# Tuning a minibinder against a Leptospira Ig domain protein

The target is an Ig domain protein from Leptospira.

Target sequence: MSCKNDSKDDETTNLFLLLALTNQTITYGANTIVFVKSTANFFKPTITNPSNSDLVTISPNLTNSISIDSRLGSISGSPAQSQTRTTYTVNLNSGKATAKFDLIVENTLGSGRCNSSGISAGCTGTQPYSCTDQPNTCFRDLSDCRKDSFCY

Starting binder sequence: MKKITVKHNGRDYKVYINKDIVAIQYKDKNGKPMAFQFPYEDGVELKLSEGSTAKEVYDELKKNPSMRDEIDKIFQ

Computed backbone of the complex, before any changes:
Amino acid sequence: MSCKNDSKDDETTNLFLLLALTNQTITYGANTIVFVKSTANFFKPTITNPSNSDLVTISPNLTNSISIDSRLGSISGSPAQSQTRTTYTVNLNSGKATAKFDLIVENTLGSGRCNSSGISAGCTGTQPYSCTDQPNTCFRDLSDCRKDSFCY
Amino acid sequence: MKKITVKHNGRDYKVYINKDIVAIQYKDKNGKPMAFQFPYEDGVELKLSEGSTAKEVYDELKKNPSMRDEIDKIFQ
Repeated sequence: MSCKNDSKDDETTNLFLLLALTNQTITYGANTIVFVKSTANFFKPTITNPSNSDLVTISPNLTNSISIDSRLGSISGSPAQSQTRTTYTVNLNSGKATAKFDLIVENTLGSGRCNSSGISAGCTGTQPYSCTDQPNTCFRDLSDCRKDSFCY
Repeated sequence: MKKITVKHNGRDYKVYINKDIVAIQYKDKNGKPMAFQFPYEDGVELKLSEGSTAKEVYDELKKNPSMRDEIDKIFQ
């Protein structure tokens, strides 16, 4: 009966499966986070399988009196100035999980999201434009973003 | 997108709901503007309308795990 030798391989397989079941993810759930200047802003991400030893880092560094919680990944602060769209990459535990988000700081909630527009590399041909809040939808004209029913 | 205004314990709260995010704006006891934003699970429909009461807003939002730990601090 050679099941004993197979049981060591089974233990290794079970450990691998356990490690796979503890995979972490981090998501901010939105393509663009909008903060309001002169306001105490807070945005909480979702981390699956969180741990007390989690380490969250961000690149590039946040500015404008905005910071990230190094364990929870929450973005918070009271920015004194408006800020155009900036893309950040978040790393959880040295890159075991990553997330990206854009951050805009506006004077009032919603005003810039409806009026924001940009050319996206994923939008070509006769519909070269996308809205900040709908990067996967392509439009013919920048003004079409202003008709977006998802504006605040 | 839904815009809901409710009053709770003398404070006015503006709750904005789109497909991805719930945003809650209010002023704290000192008049400081506050804005809390939470993602919620894609495909979840919050059972809230522009006529919802403060209790209905609180109860519905507290069902969301990402908001549960924070909602009591917001609606003091």

Every structure and binding effect here is computed rather than measured.

## Step 1

Is this binder improved by changing isoleucine 21 to tyrosine and phenylalanine 36 to glutamine?

Result: It appears not; predicted binding worsens. Tyr21 keeps the contact with target Phe43 and adds target Ala30, but Gln36 only grazes target Phe42, where the phenylalanine packed. Losing that aromatic pairing may be costly, though the whole binder also shifts. The starting design stays.

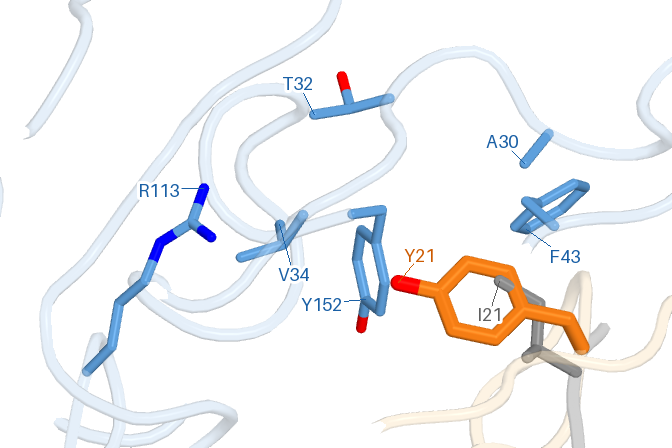
Isoleucine 21 to tyrosine near target Ala30 and Phe43, with the old side chain gray, the new one orange and target residues blue. Dashes in these pictures mark polar contacts in a single prediction; the text follows the consensus of the predictions, so the two can differ.

## Step 2

What happens to binding on changing alanine 23 to isoleucine and proline 33 to threonine?

Result: Predicted binding decreases. Ile23 loses alanine's faint touch on target Tyr152. Thr33, like proline, rests on target Thr39 and makes a backbone hydrogen bond with target Ala40. Such small differences do not explain the decline.

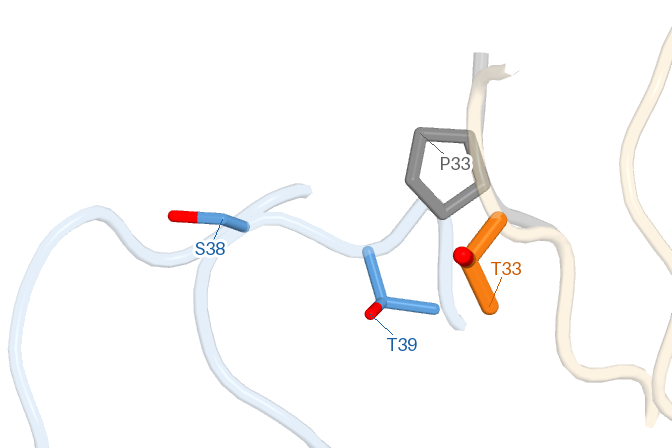
Proline 33 to threonine, beside target Ser38 and Thr39.

## Step 3

Does changing lysine 19 to histidine and glutamate 70 to lysine hurt binding?

Result: Yes, modelled binding suffers. His19 gains a contact with target Arg146, and Lys70 still lies against target Phe42. Placing a positive charge near target Lys44 may be unfavorable, but neither replacement is tested alone.

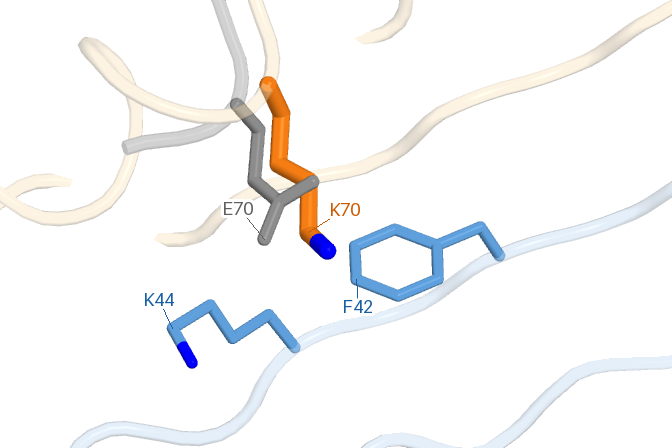
Glutamate 70 to lysine, with target Phe42 and Lys44.

## Step 4

Weaker or stronger: the binder with asparagine 18 changed to serine and serine 66 to aspartate?

Result: Neither; predicted binding is about the same. Ser18 trades a glancing contact with target Tyr152 for one with target Phe150. Asp66 hydrogen-bonds through its backbone to target Lys44, while binder Glu70 leaves target Phe42. Neither replacement is kept.

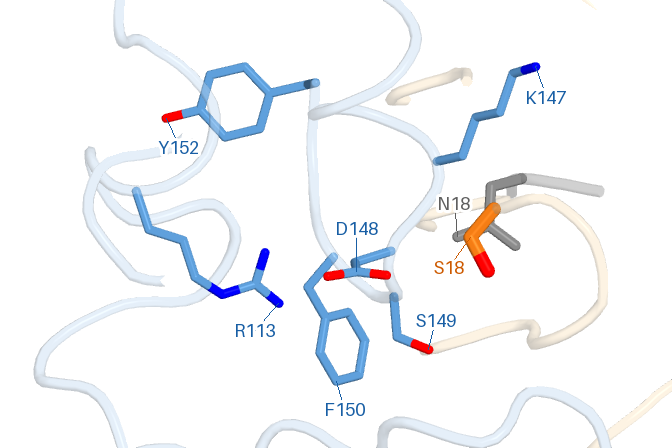
Asparagine 18 to serine, near target Phe150 and Tyr152.

## Step 5

What does changing isoleucine 21 to leucine and glutamine 37 to leucine do to affinity?

Result: It lowers predicted affinity sharply, leaving no reliable bound arrangement. Both original residues pack against target Phe43. Gln37 also pairs its backbone with target Phe42 and Lys44, and its side chain hydrogen-bonds to the backbone of target Val34. Leucine cannot make that last bond, which may contribute.

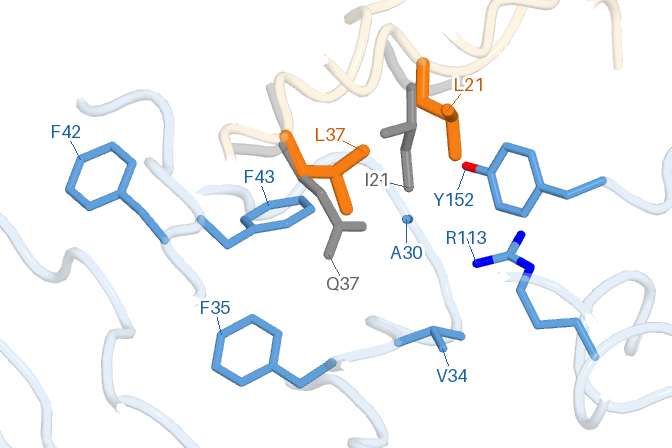
Glutamine 37 and isoleucine 21 to leucine, overlaid on the earlier pose near target Val34 and Phe43.

## Step 6

Is this binder improved by changing valine 6 to leucine and methionine 34 to lysine?

Result: It appears not; computed binding worsens greatly, and the binder's placement becomes uncertain. Val6 has no lasting target contact, whereas Met34 lies against target Ala40. A charge may suit that nonpolar spot poorly, or Leu6 may disturb the binder's fold.

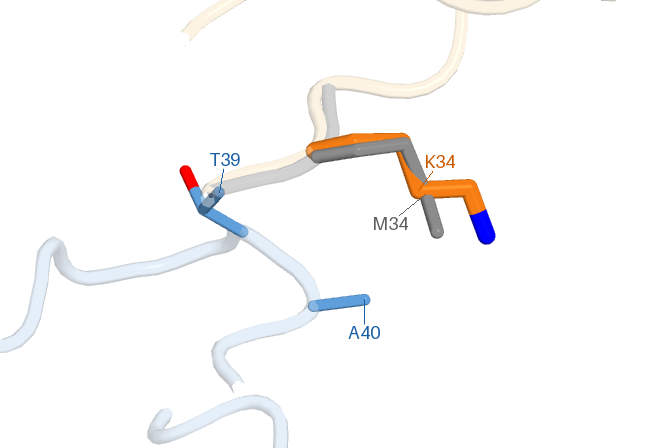
Methionine 34 to lysine, beside target Thr39 and Ala40.

## Step 7

What happens to binding on changing lysine 32 to serine and glutamine 37 to isoleucine?

Result: Predicted binding decreases steeply, and no convincing complex forms. Lys32 only brushes target Ala40 and Ser78, so suspicion falls more on Ile37, which lacks the amide that bonds to target Val34.

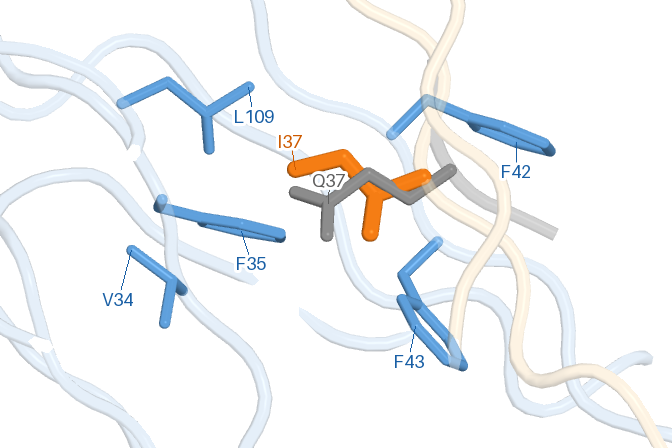
Glutamine 37 to isoleucine, overlaid on the earlier pose near target Val34 and Phe43.

## Step 8

Does changing lysine 32 to asparagine hurt binding?

Result: Yes, binding is predicted to suffer. Asn32 gives up the light contacts with target Ala40 and Ser78. Lysine's reach or charge may matter more than those contacts suggest, so its loss could also have contributed in step 7.

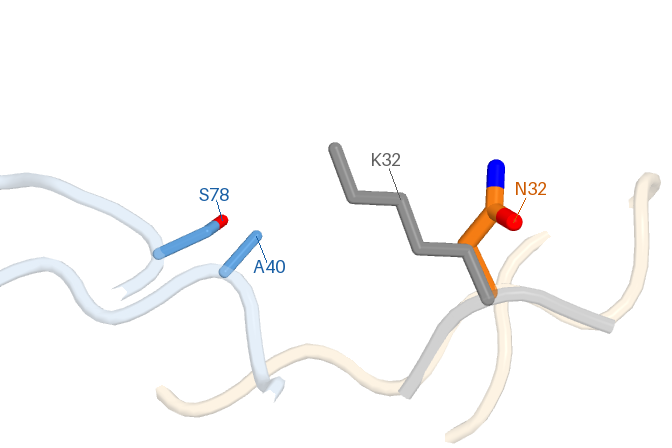
Lysine 32 to asparagine, with target Ala40 and Ser78.

## Step 9

Weaker or stronger: the binder with aspartate 20 changed to asparagine and isoleucine 21 to phenylalanine?

Result: Weaker, by prediction. Asn20 gains a contact with target Ala30, but Phe21 leaves target Phe43 for target Tyr152. As in step 1, a ring may fit here less well than isoleucine, though both steps include a second replacement.

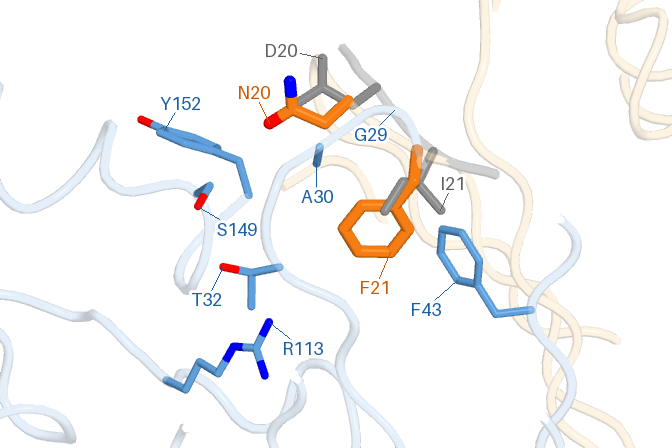
Isoleucine 21 to phenylalanine and aspartate 20 to asparagine, near target Ala30, Phe43 and Tyr152.

## Step 10

What does changing glutamine 37 to leucine and glutamate 70 to tyrosine do to affinity?

Result: It lowers predicted affinity. Leu37 keeps the packing against target Phe43 and the backbone bond with target Phe42, but loses the hydrogen bonds to target Val34 and Lys44. Tyr70 reaches target Lys44 as well as Phe42, apparently without making up the difference.

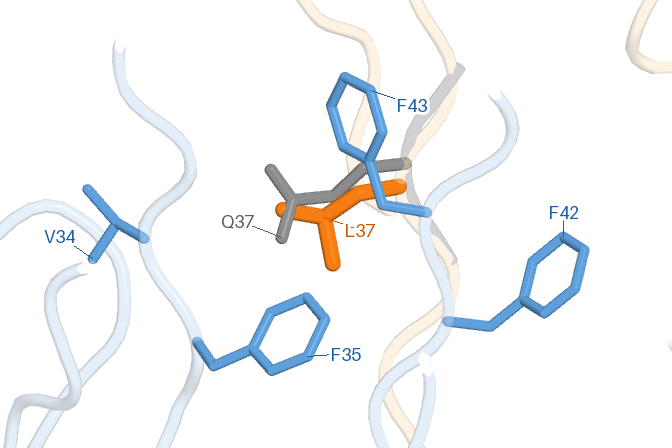
Glutamine 37 to leucine, among target Val34, Phe42 and Phe43.

## Step 11

Is this binder improved by changing phenylalanine 36 to glycine and glutamate 70 to lysine?

Result: It appears not; modelled binding worsens greatly, with no dependable placement. Both original side chains lean on target Phe42. Lys70 still allows a complex in step 3, so the likelier culprit is Gly36, which removes a ring and may loosen the strand.

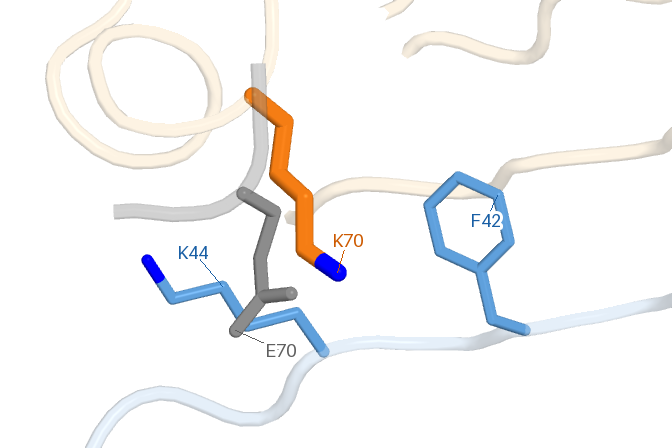
Glutamate 70 to lysine, near target Phe42 and Lys44.

## Step 12

What happens to binding on changing tyrosine 26 to tryptophan?

Result: Predicted binding stays about level. Neither ring holds a contact with the target. Elsewhere gains and losses seem to offset each other, with target Lys44 exchanging binder Phe38 for binder Phe36 and Met67. Trp26 is not kept.

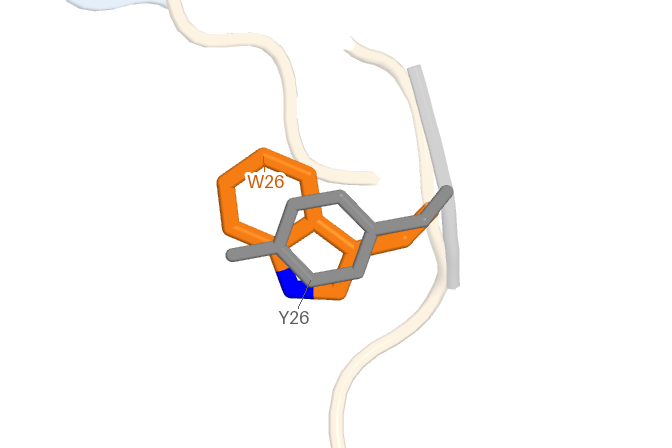
Tyrosine 26 to tryptophan, with no target residue close enough to draw.

## Step 13

Does changing alanine 35 to glycine hurt binding?

Result: Yes, computed binding suffers. The backbone hydrogen bonds with target Ala40 and Phe42 survive, so contacts do not explain it. Glycine is flexible and a poor strand former, which may make this pairing costlier to hold.

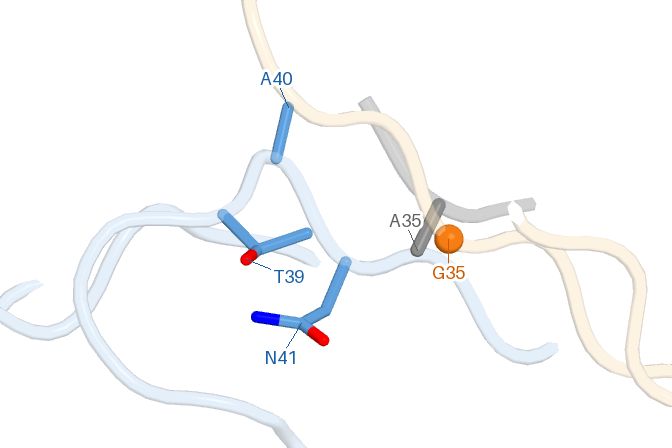
Alanine 35 to glycine, beside target Ala40 and Asn41.

## Step 14

Weaker or stronger: the binder with tyrosine 16 changed to isoleucine and lysine 19 to tyrosine?

Result: Neither; the prediction hardly moves. Tyr16 packs against target Leu109 and Tyr152, whereas Ile16 only skims the former. Tyr19 newly meets target Ser143, and binder Asp69 forms a salt bridge with target Lys44, perhaps compensating. The starting sequence remains the best design so far.

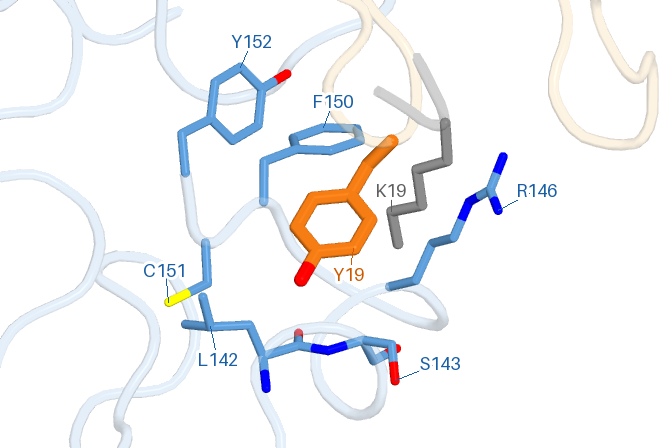
Lysine 19 to tyrosine, near target Ser143 and Arg146.

## Step 15

What does changing asparagine 64 to phenylalanine do to affinity?

Result: It raises predicted affinity greatly. Neither residue at this loop position steadily contacts the target, so the effect is presumably indirect, perhaps through better packing within the binder. Binder Asn18 gains a hydrogen bond to the backbone of target Ser149, and binder Asp20 and Pro39 meet target Ala30 and Gly29, while some packing on target Phe42 and Lys44 is lost. Phe64 is carried forward.

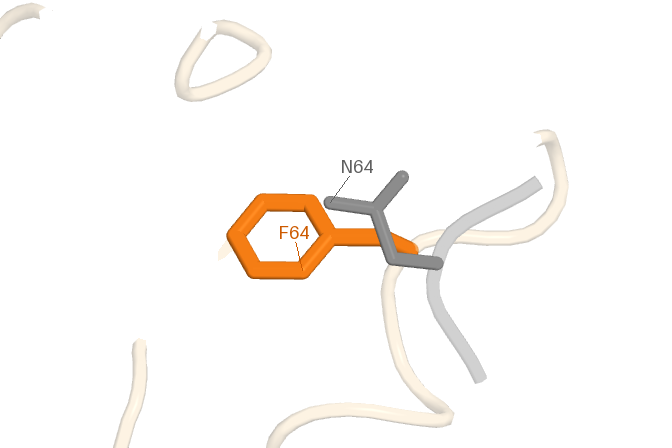
Asparagine 64 to phenylalanine, with no target residue close enough to draw.

## Step 16

Is this binder improved by changing lysine 27 to glutamate and phenylalanine 36 to isoleucine?

Result: It appears not; predicted binding worsens greatly. Binder position 27 has no lasting target contact either way. Phe36 now spans target Phe42 and Lys44, while Ile36 reaches only the former, and binder Met67 also loses target Lys44. A broad ring seems preferable, although the charge reversal may contribute. Both replacements are dropped.

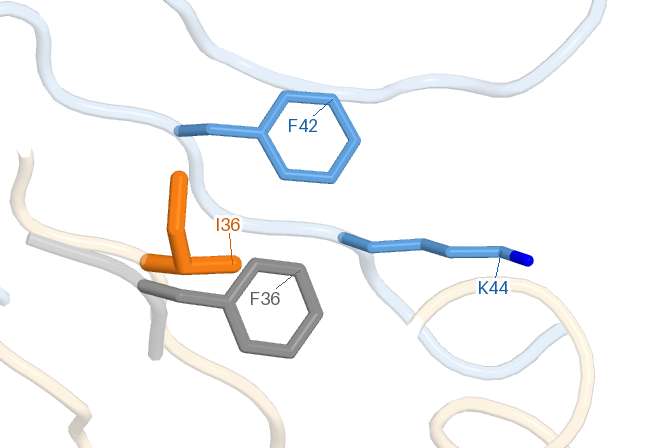
Phenylalanine 36 to isoleucine, with target Phe42 and Lys44.

## Step 17

What happens to binding on changing valine 15 to isoleucine and tyrosine 40 to lysine?

Result: Predicted binding increases. Neither position steadily touches the target before or after, and contacts with target Ser149 and Gly29 disappear, so the interface does not explain the gain. Both replacements join the best design so far.

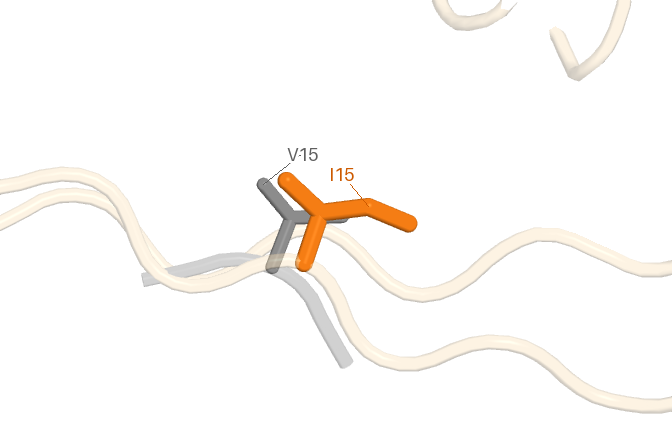
Valine 15 to isoleucine, with no target residue close enough to draw.

## Step 18

Does changing asparagine 18 to threonine and methionine 67 to phenylalanine hurt binding?

Result: No, it is predicted to be essentially neutral. Thr18 settles against target Phe150, where asparagine only grazed target Tyr152. Phe67 rests on target Lys44 just as methionine does. The pair is set aside.

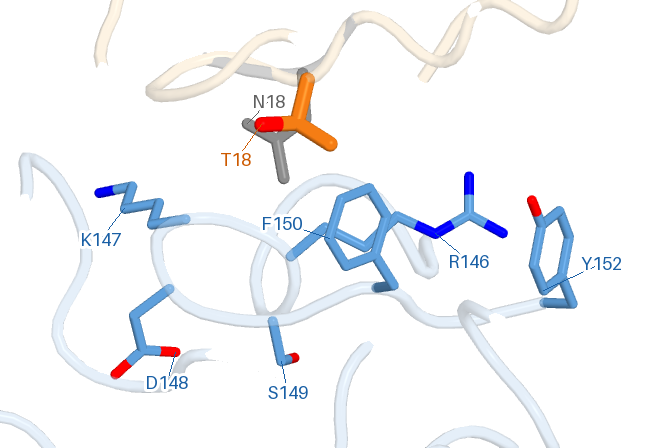
Asparagine 18 to threonine, near target Phe150 and Tyr152.

## Step 19

Weaker or stronger: the binder with asparagine 18 changed to threonine and alanine 35 to leucine?

Result: Stronger, by prediction. Thr18 makes no lasting target contact here, and Leu35 retains the backbone bonds with target Ala40 and Phe42. Binder Met1, Tyr16 and Ala23 gain packing against target Phe150. Step 18 hints that leucine matters more, perhaps by steadying the strand, but it is never tested alone. Both are kept.

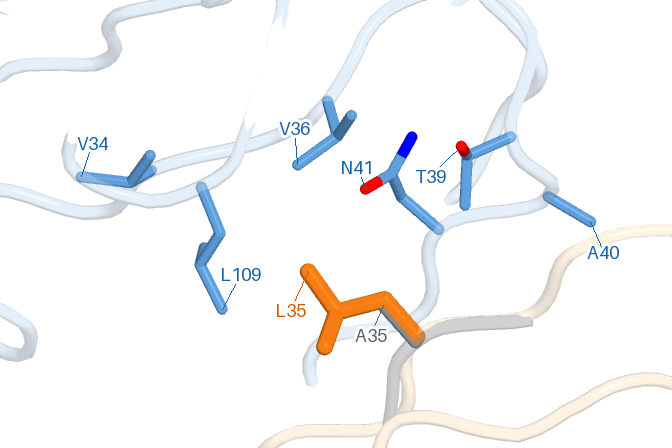
Alanine 35 to leucine, near target Val36, Ala40 and Leu109.

## The final design

The best design overall comes from step 19. It carries Ile15, Thr18, Leu35, Lys40 and Phe64, and is predicted to bind far better than the start, with a confidently modelled interface.

Final sequence: MKKITVKHNGRDYKIYITKDIVAIQYKDKNGKPMLFQFPKEDGVELKLSEGSTAKEVYDELKKFPSMRDEIDKIFQ

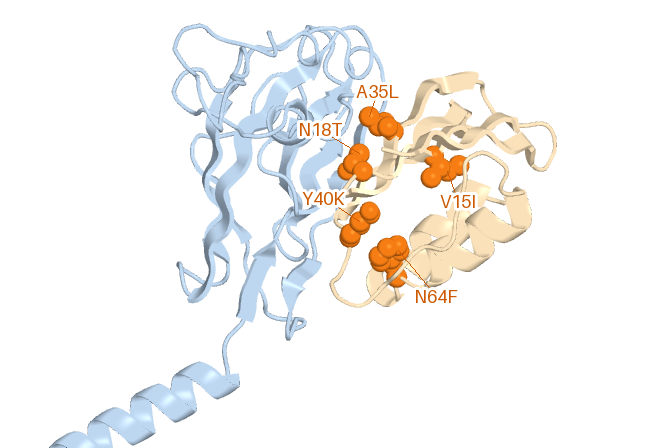
The final complex, with the target pale blue, the binder pale orange and side chains that differ from the start as orange spheres.

## What this target wants

The predictions favor a binder strand, residues 33 to 37, whose backbone pairs with target Ala40, Phe42 and Lys44. Along it they favor nonpolar Met34 on target Ala40, leucine or alanine at 35, aromatic Phe36 across target Phe42 and Lys44, and the Gln37 amide bonded to target Val34. Around it, binder Ile21 and Pro39 cover target Phe43, binder Met1, Tyr16 and Ala23 gather on target Phe150, and binder Glu70 forms a salt bridge with target Lys44. Away from the interface, Phe64 gives the only large predicted gain.

The predictions disfavor glycine at binder position 35 and asparagine at 32. With less certainty, because these replacements come paired with others, they also disfavor rings at 21, lysine at 34 or 70, losing the ring at 36, and nonpolar substitutes for Gln37.